User: The target is a monooxygenase from Chloroflexota, possibly a single domain of it.

Target sequence: MSDMLLQLNFKYNVTSAEYEGAVSPLADQFAAVPGLRWKIWMINETESEAGGIYLFEDEASLKALLESELAAGVMAHPALSDFSVKTFAVMDALTVVTRGPVG

Starting nanobody, numbered sequentially: QVQLVESGGGLVQAGGSLRLSCAASGRTSSIDAMGWFRQAPGKERDIVAAIIYVYDTTYYADSVKGRFTISRDNAKNTVYLQMNSLKPEDTAVYYCNARLVSLRTLRSIDSWGQGTQVTVSS

Folding the sequences together gives this model.
Amino acid sequence: MSDMLLQLNFKYNVTSAEYEGAVSPLADQFAAVPGLRWKIWMINETESEAGGIYLFEDEASLKALLESELAAGVMAHPALSDFSVKTFAVMDALTVVTRGPVG
Amino acid sequence: QVQLVESGGGLVQAGGSLRLSCAASGRTSSIDAMGWFRQAPGKERDIVAAIIYVYDTTYYADSVKGRFTISRDNAKNTVYLQMNSLKPEDTAVYYCNARLVSLRTLRSIDSWGQGTQVTVSS
């Protein structure tokens, strides 16, 4: 069990409504990402910050996303900036106690 | 490092058209996206349009959709912004942007042109 979490956040230089409209069509693409178990899409409209928490079944599939054309396209988009990309292993025993959705 | 030189700004009446050009030089093979931003007095610099090279797709701000068209000429390392049906609200300094992405370091780096003034009178 090598579940891995990705935190990928950024600032957006458009209105929150424009951001939501632009990323809504990407949901199916992210749902098809190999090894992705789920993604929680996050937004903070006050700070114009958005992103997600991603659970991957292993480190290899997480790395494959970060090296993918999908990730490259997100990071290339000039309306997005201040990218924060962090990866974590799941602390399984603690996560189970608090009923985290990991397995 | 990428240098950007903009041209094509000027004064035009409402309803008119202008075509902006941005010539890129230097390490142009590393560019992952190019776009146009604009800044009106007392306002923040806002994105107008962009070409994302990895997807070969375009983005337009809602305020310019249907009126502005971004395009590129890869042989000349140049992007263009065709601005039609101009309104006084389009008055701003327009800046060209080039973005380079490093997936190895997970960073993006932006280069900017000097800006070109577009003034739309009624």
């Amino acid at each position: 069990m090598s579940d891995m979490l990705l935190q990928l956040n950024f600032k957006y230089n458009v209105t929150s409504a424009e951001y939501e409209g632009a990323v809504s069509p990407l949901a199916d693409q992210f749902a098809a990402v190999p090894g992705l178990r789920w993604k929680i899409w996050m937004i903070n409209e006050t700070e114009s910050e958005a992103g997600g928490i991603y659970l991957f079944e292993d480190e290899a599939s997480l790395k494959a996303l970060l090296e993918s054309e999908l990730a490259a396209g997100v990071m290339a988009h000039p309306a997005l900036s201040d990218f924060s990309v962090k990866t974590f292993a799941v602390m399984d025993a603690l996560t189970v106690v608090t009923r985290g959705p990991v397995g | 490092q990428v240098q950007l030189v903009e041209s094509g700004g000027g004064l035009v009446q409402a309803g008119g058209s202008l075509r902006l050009s941005c010539a890129a030089s230097g390490r142009t093979s590393s560019i992952d996206a190019m776009g146009w931003f604009r800044q009106a007095p007392g306002k923040e610099r806002d994105i107008v349009a962009a070409i994302i090279y990895v997807y070969d797709t375009t983005y337009y701000a809602d305020s310019v959709k249907g009126r502005f068209t971004i395009s590129r000429d890869n042989a000349k390392n140049t992007v263009y912004l065709q601005m039609n049906s101009l309104k006084p609200e389009d008055t701003a300094v327009y800046y060209c942007n080039a973005r380079l992405v490093s997936l190895r370091t997970l960073r993006s780096i932006d280069s900017w042109g000097q800006g070109t003034q577009v003034t739309v009178s009624s």

Expert: Every structure and binding effect described here is a computational prediction, not a measurement.

User: What do Asp32→Asn in the binder's CDR1 and Leu106→Phe in CDR3 do together?

Expert: They score about level with the parent, the best design so far, which stays. Either residue at 32 only grazes target Ala76. Leu106 rests on target Val85, and the larger Phe also reaches Leu66 and Met75, though without a clear gain.

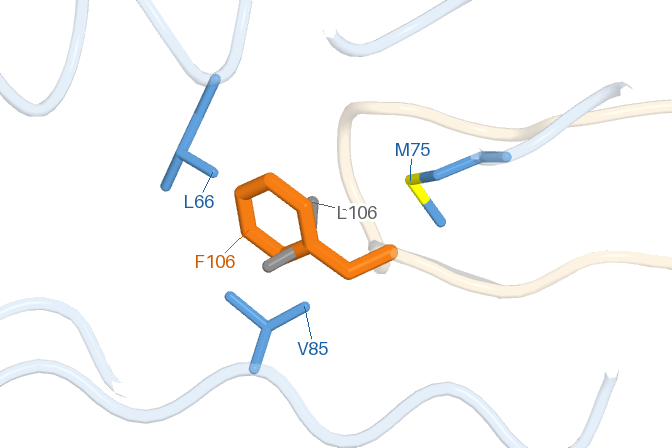
Leu106→Phe near target Leu66, Met75 and Val85, with the old side chain gray, the new one orange and target residues blue. The close-ups each come from a single predicted structure, whose polar contacts are dashed; the discussion ignores those that don't recur across predictions.

User: What about Tyr59→Ile in CDR2 with Arg99→Asn in CDR3?

Expert: That variant is far less likely to bind, by the model, and is dropped. It has no reliable placement on the target. In the parent, Tyr59 lies against target Val14 and His77, while Arg99 touches Ala76 and hydrogen-bonds to the backbone of Met75, His77 and Leu80. The shorter replacements may not reach those partners, but either could be responsible.

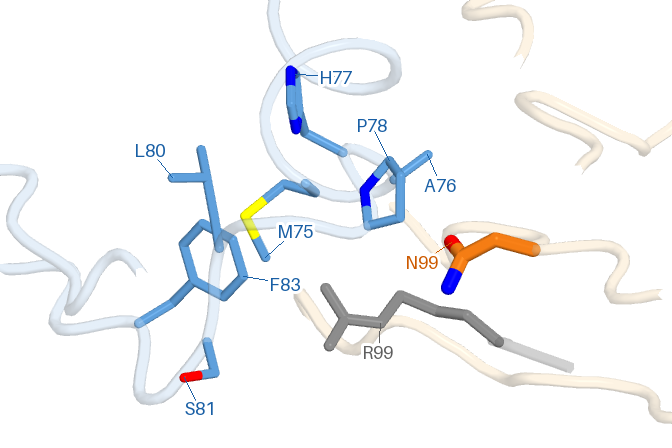
Arg99→Asn beside target Met75, His77 and Leu80.

User: And Asp32→Gly, Ile52→Asp and Tyr59→Leu?

Expert: These are expected to hurt badly, so the parent stands. The complex cannot be modelled with confidence. Ile52, in CDR2, sits against target His77 and Pro78, where burying a charge is plausibly costly. The ring at 59 also goes, so the causes are entangled.

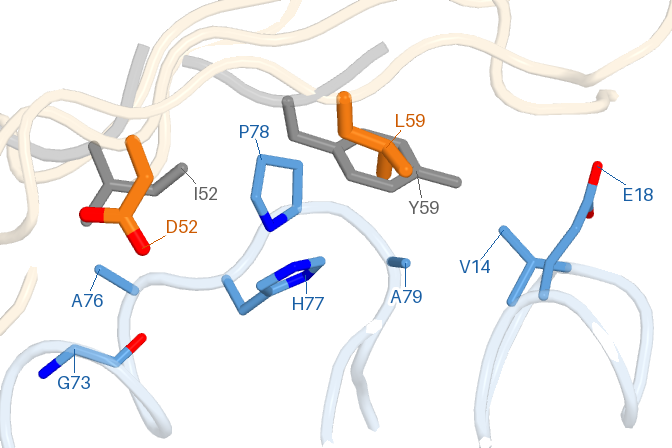
Ile52→Asp and Tyr59→Leu near target Val14, His77 and Pro78.

User: How does Asp56→Gly in CDR2 fare?

Expert: It is computed to be neutral and is not kept. Neither residue has a lasting contact with the target.

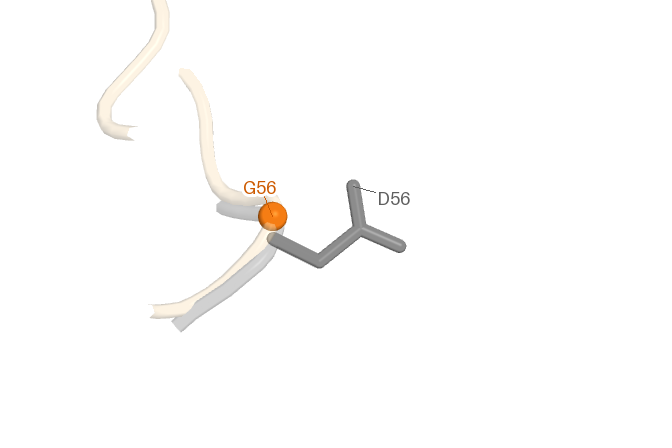
Asp56→Gly, with no target residue close enough to draw.

User: Does Thr105→Arg in CDR3 matter?

Expert: It scores much like the parent, which remains. Neither side chain engages the target steadily, so the added charge seems to find no partner.

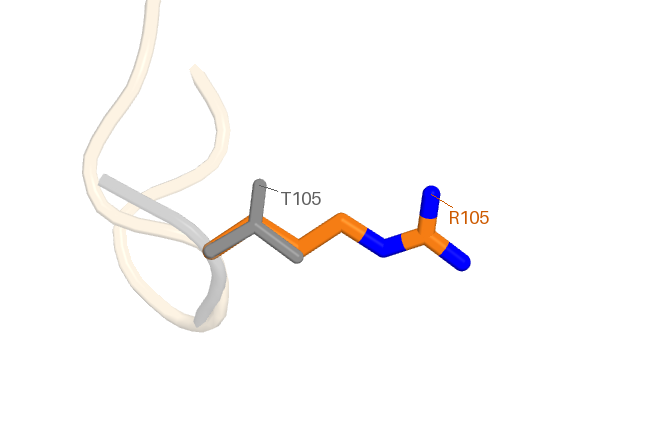
Thr105→Arg, with no target residue nearby to show.

User: What about Arg107→Val in the same loop?

Expert: Little change is expected, and it is left out. Both residues merely brush target Met75, suggesting that the charge here contributes little.

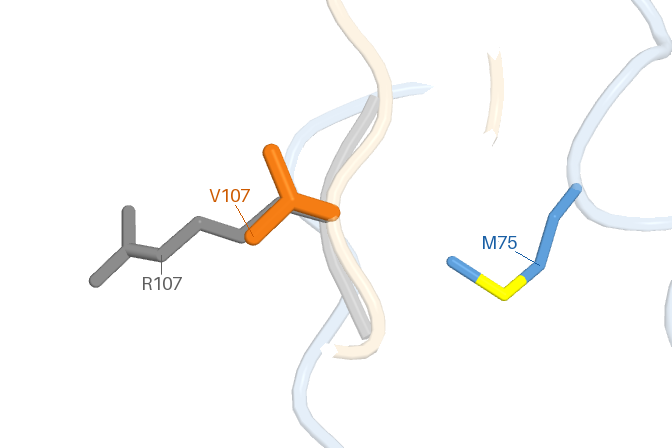
Arg107→Val beside target Met75.

User: Suppose the next step combines Asp32→Met and Tyr59→Arg.

Expert: The pair is computed to be unfavorable and is discarded. Met32 only skims target Ala72 and Ala76. Arg59 keeps the contact with target His77 but gives up Val14, and binder Tyr55 loses its hydrogen bond to the target's Glu69 backbone. A flexible, charged chain may be a poor substitute for a flat ring.

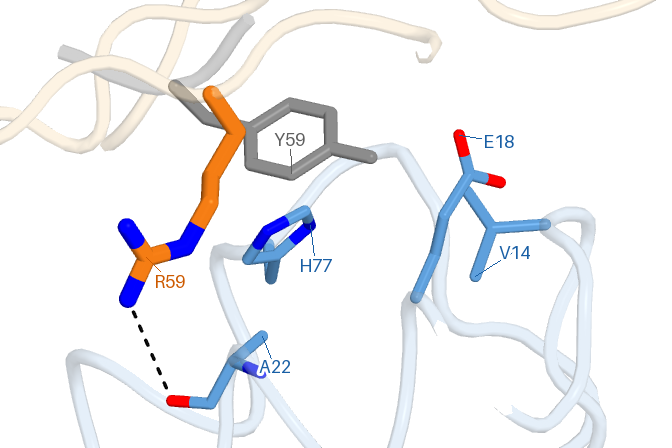
Tyr59→Arg near target Val14, Glu18 and His77.

User: And Tyr59→Arg alone?

Expert: It scores far below the parent and is dropped, with no dependable bound arrangement. This isolates position 59, suggesting that the ring against target Val14 and His77 matters. The contacts don't explain why the loss is milder alongside Met32.

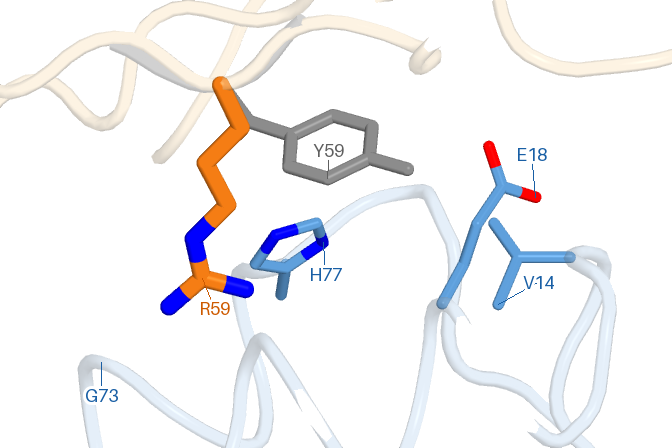
Tyr59→Arg laid onto the parent's pose, near target Val14 and His77.

User: What happens with Tyr55→Phe in CDR2, Leu106→Phe and Arg107→Lys?

Expert: Together they are expected to help, and this becomes the parent. Tyr55 hydrogen-bonds to the backbone of target Glu69 and Leu70 and touches Glu69 and Gly73. Phe55, lacking the hydroxyl, settles against Leu70 and Gly73 instead. Phe106 again spans target Leu66, Met75 and Val85, while Lys107 hardly meets Met75. Binder Ile52 also gains target Gly73. Nonpolar packing may suit this helical surface, but no replacement earns the credit alone.

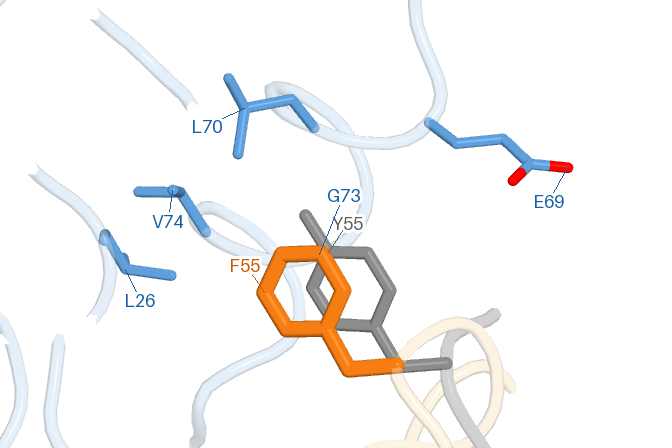
Tyr55→Phe near target Glu69, Leu70 and Gly73.

User: What does Ser108→Thr in CDR3 do?

Expert: It makes the design more likely to bind, by the model, and is carried forward. Ser108 only grazes target Met75 and Phe83, whereas Thr sits firmly against Phe83. Its extra methyl group probably supplies that packing, although binder Leu103 loses touch with target Ala71.

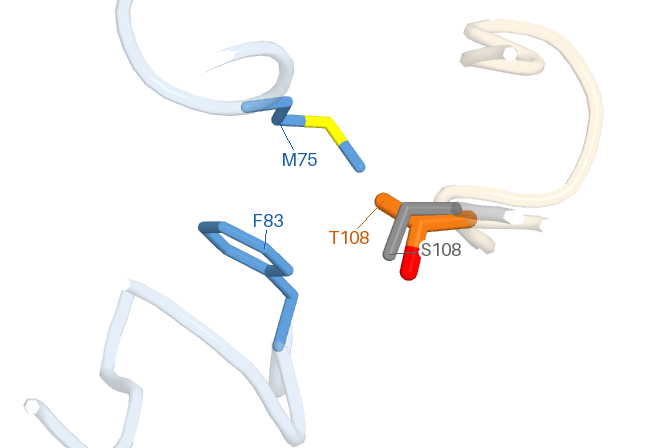
Ser108→Thr beside target Met75 and Phe83.

User: How about Asp32→Asn by itself?

Expert: It scores about even with the parent and is not adopted. Contact with target Ala76 stays marginal, so removing the charge appears unimportant.

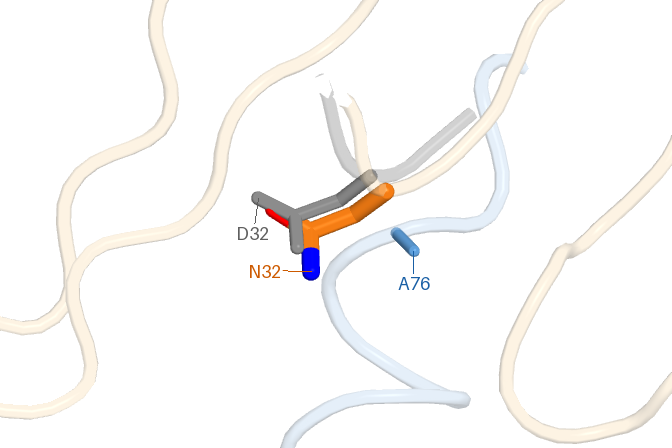
Asp32→Asn beside target Ala76.

User: And Val54→Tyr in CDR2, with Tyr59→Ser and Arg99→Trp?

Expert: The combination is computed to be strongly unfavorable and is set aside. No trustworthy complex emerges. Tyr54 adds bulk where Val meets target Glu69, Ser59 removes the ring, and Trp99 is unlikely to reproduce arginine's hydrogen bonds to the target backbone. Any of these could contribute.

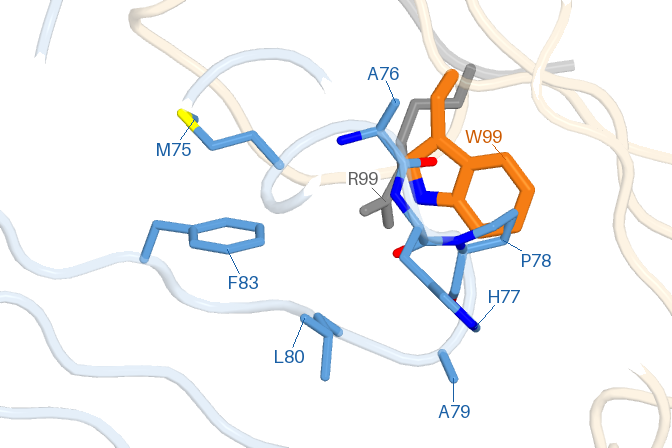
Arg99→Trp laid onto the parent's pose, near target Met75, His77 and Leu80.

User: What about Ile52→Thr with Val101→Phe in CDR3?

Expert: They score far below the parent, which stays. Thr52 holds target His77 but loses Gly73. Phe101 adds target Ala72 to valine's contacts with Met75 and Ala76, yet binder Arg99 loses its hydrogen bond to the Met75 backbone. The ring may crowd Arg99, or the smaller, polar Thr may loosen the packing.

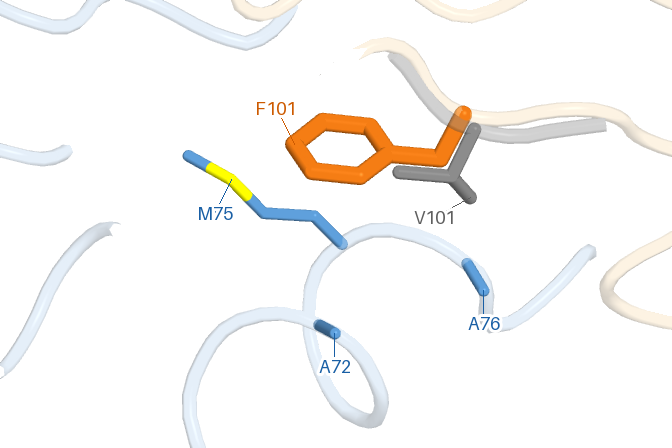
Val101→Phe near target Ala72, Met75 and Ala76.

User: Does Leu100→Ile in CDR3 change anything?

Expert: No real effect is expected, and the parent is retained. Although it lies between two interface residues, position 100 makes no persistent target contact with either side chain.

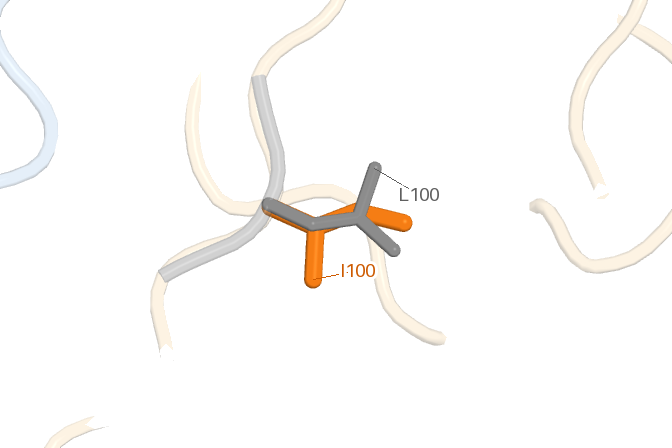
Leu100→Ile, with no target residue within drawing range.

User: And Asp56→Gly on the present parent?

Expert: Again it is computed to be neutral and is not kept. The position still has no steady hold on the target.

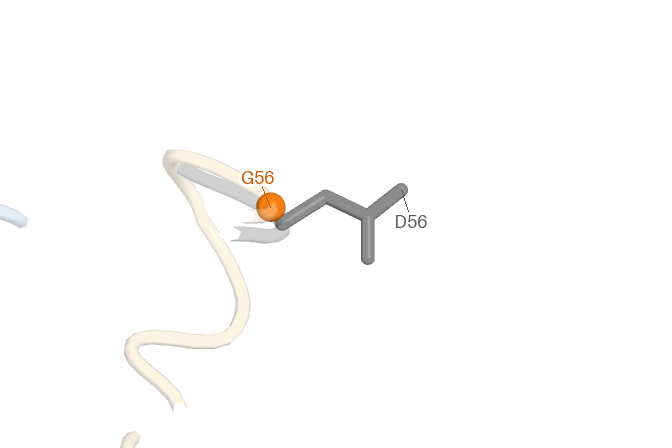
Asp56→Gly, with no target residue near enough to appear.

User: What if the step is Phe55→Gly plus Tyr59→Lys?

Expert: The result is much less likely to bind, by the model, and is dropped. Its placement is too uncertain to read contacts from. Gly leaves no side chain to cover target Leu70 and Gly73, and Lys puts a charge where a ring meets Val14 and His77. Their separate costs are unknown.

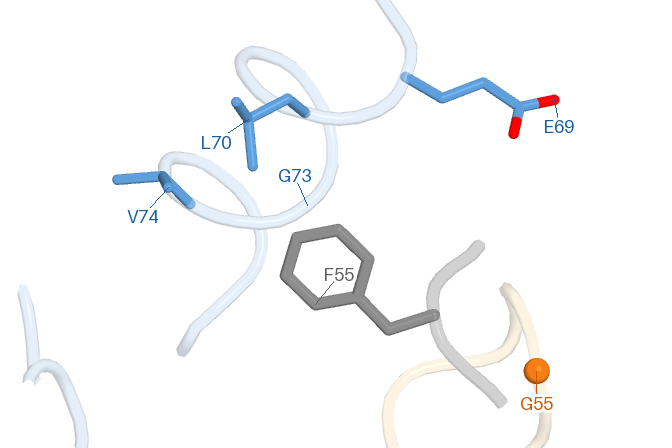
Phe55→Gly laid onto the parent's pose, near target Leu70 and Gly73.

User: How do Ala33→Ser in CDR1 and Tyr59→Phe fare?

Expert: They score above the parent and become the new one. Ser33 keeps alanine's packing against target Ala76 and Pro78 and adds a hydrogen bond to the Ala76 backbone. Phe59 still meets target Val14 and His77, so the tyrosine hydroxyl seems dispensable. Binder Ile52 gains target Ala76, and Phe55 gains Leu26 and Val74. The benefit cannot be assigned to either replacement alone.

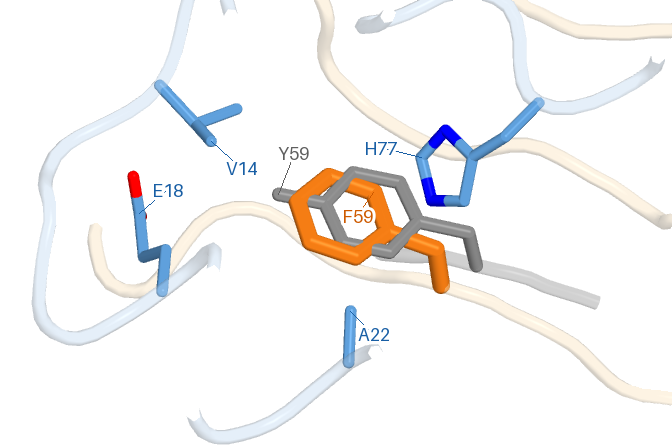
Tyr59→Phe near target Val14 and His77.

User: And Ser33→Tyr, Phe55→Leu and Phe106→Gly?

Expert: These are expected to hurt severely, and the parent stays. The model finds no convincing complex. Tyr33 may be too large for the space beside target Ala76 and Pro78. Leu55 may cover less of target Leu26, Leu70, Gly73 and Val74, and Gly106 has no side chain for Leu66, Met75 and Val85. The step cannot separate these explanations.

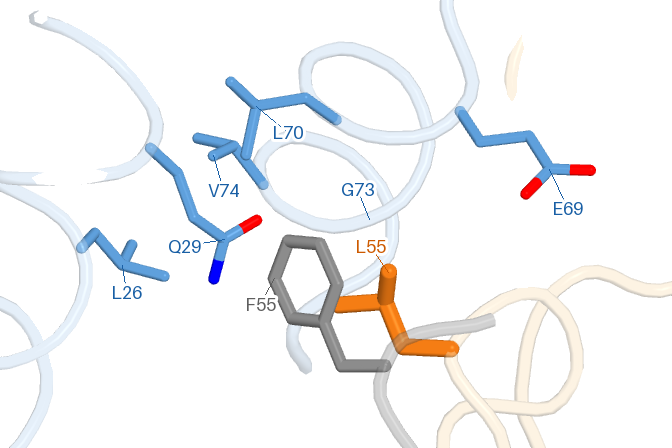
Phe55→Leu near target Leu26, Leu70, Gly73 and Val74.

User: Which design is best overall?

Expert: The one carrying Ala33→Ser, Tyr55→Phe, Tyr59→Phe, Leu106→Phe, Arg107→Lys and Ser108→Thr. It is far more likely to bind than the starting nanobody, by the model, and its interface is confidently predicted.

Final sequence: QVQLVESGGGLVQAGGSLRLSCAASGRTSSIDSMGWFRQAPGKERDIVAAIIYVFDTTFYADSVKGRFTISRDNAKNTVYLQMNSLKPEDTAVYYCNARLVSLRTFKTIDSWGQGTQVTVSS

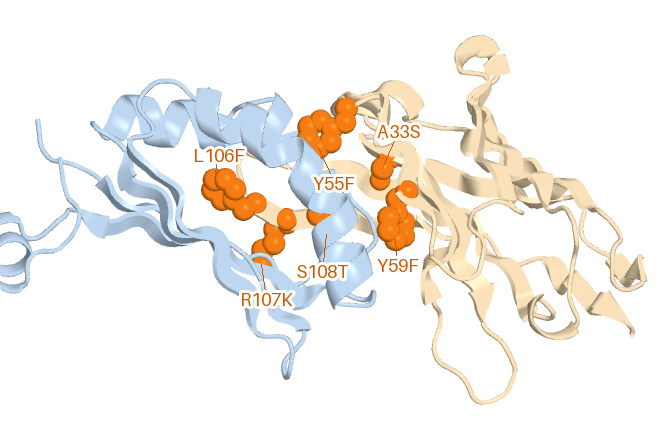
The final complex, with the target pale blue, the binder pale orange and side chains that differ from the start as orange spheres.

User: What does this target want from a binder?

Expert: The predictions favor mostly nonpolar packing along the target's helix and loop from Leu66 to Val85, with hydrogen bonds to its exposed backbone. Binder Arg99 bonds to Met75, His77 and Leu80, and a small Ser33 bonds to Ala76. Framework Phe37 and Ile47, along with Ala50 in CDR2, rest against target Pro78, though none is varied here.

An aromatic ring is favored at binder position 59, against target Val14 and His77; every variant without one scores lower. The best design also places Phe55 over target Leu70 and Gly73, Phe106 over Leu66, Met75 and Val85, and Thr108 against Phe83, while keeping the branched, nonpolar Ile52 and Val101.

The clearest thing to avoid is arginine at 59. On weaker evidence from combined replacements, the predictions also disfavor losing Arg99, making 52 polar, shrinking 55, stripping 106 to glycine, and adding bulk at 33, 54 or 101. The replacements tried singly at 32, 56, 100, 105 and 107, which have little or no target contact, make little predicted difference.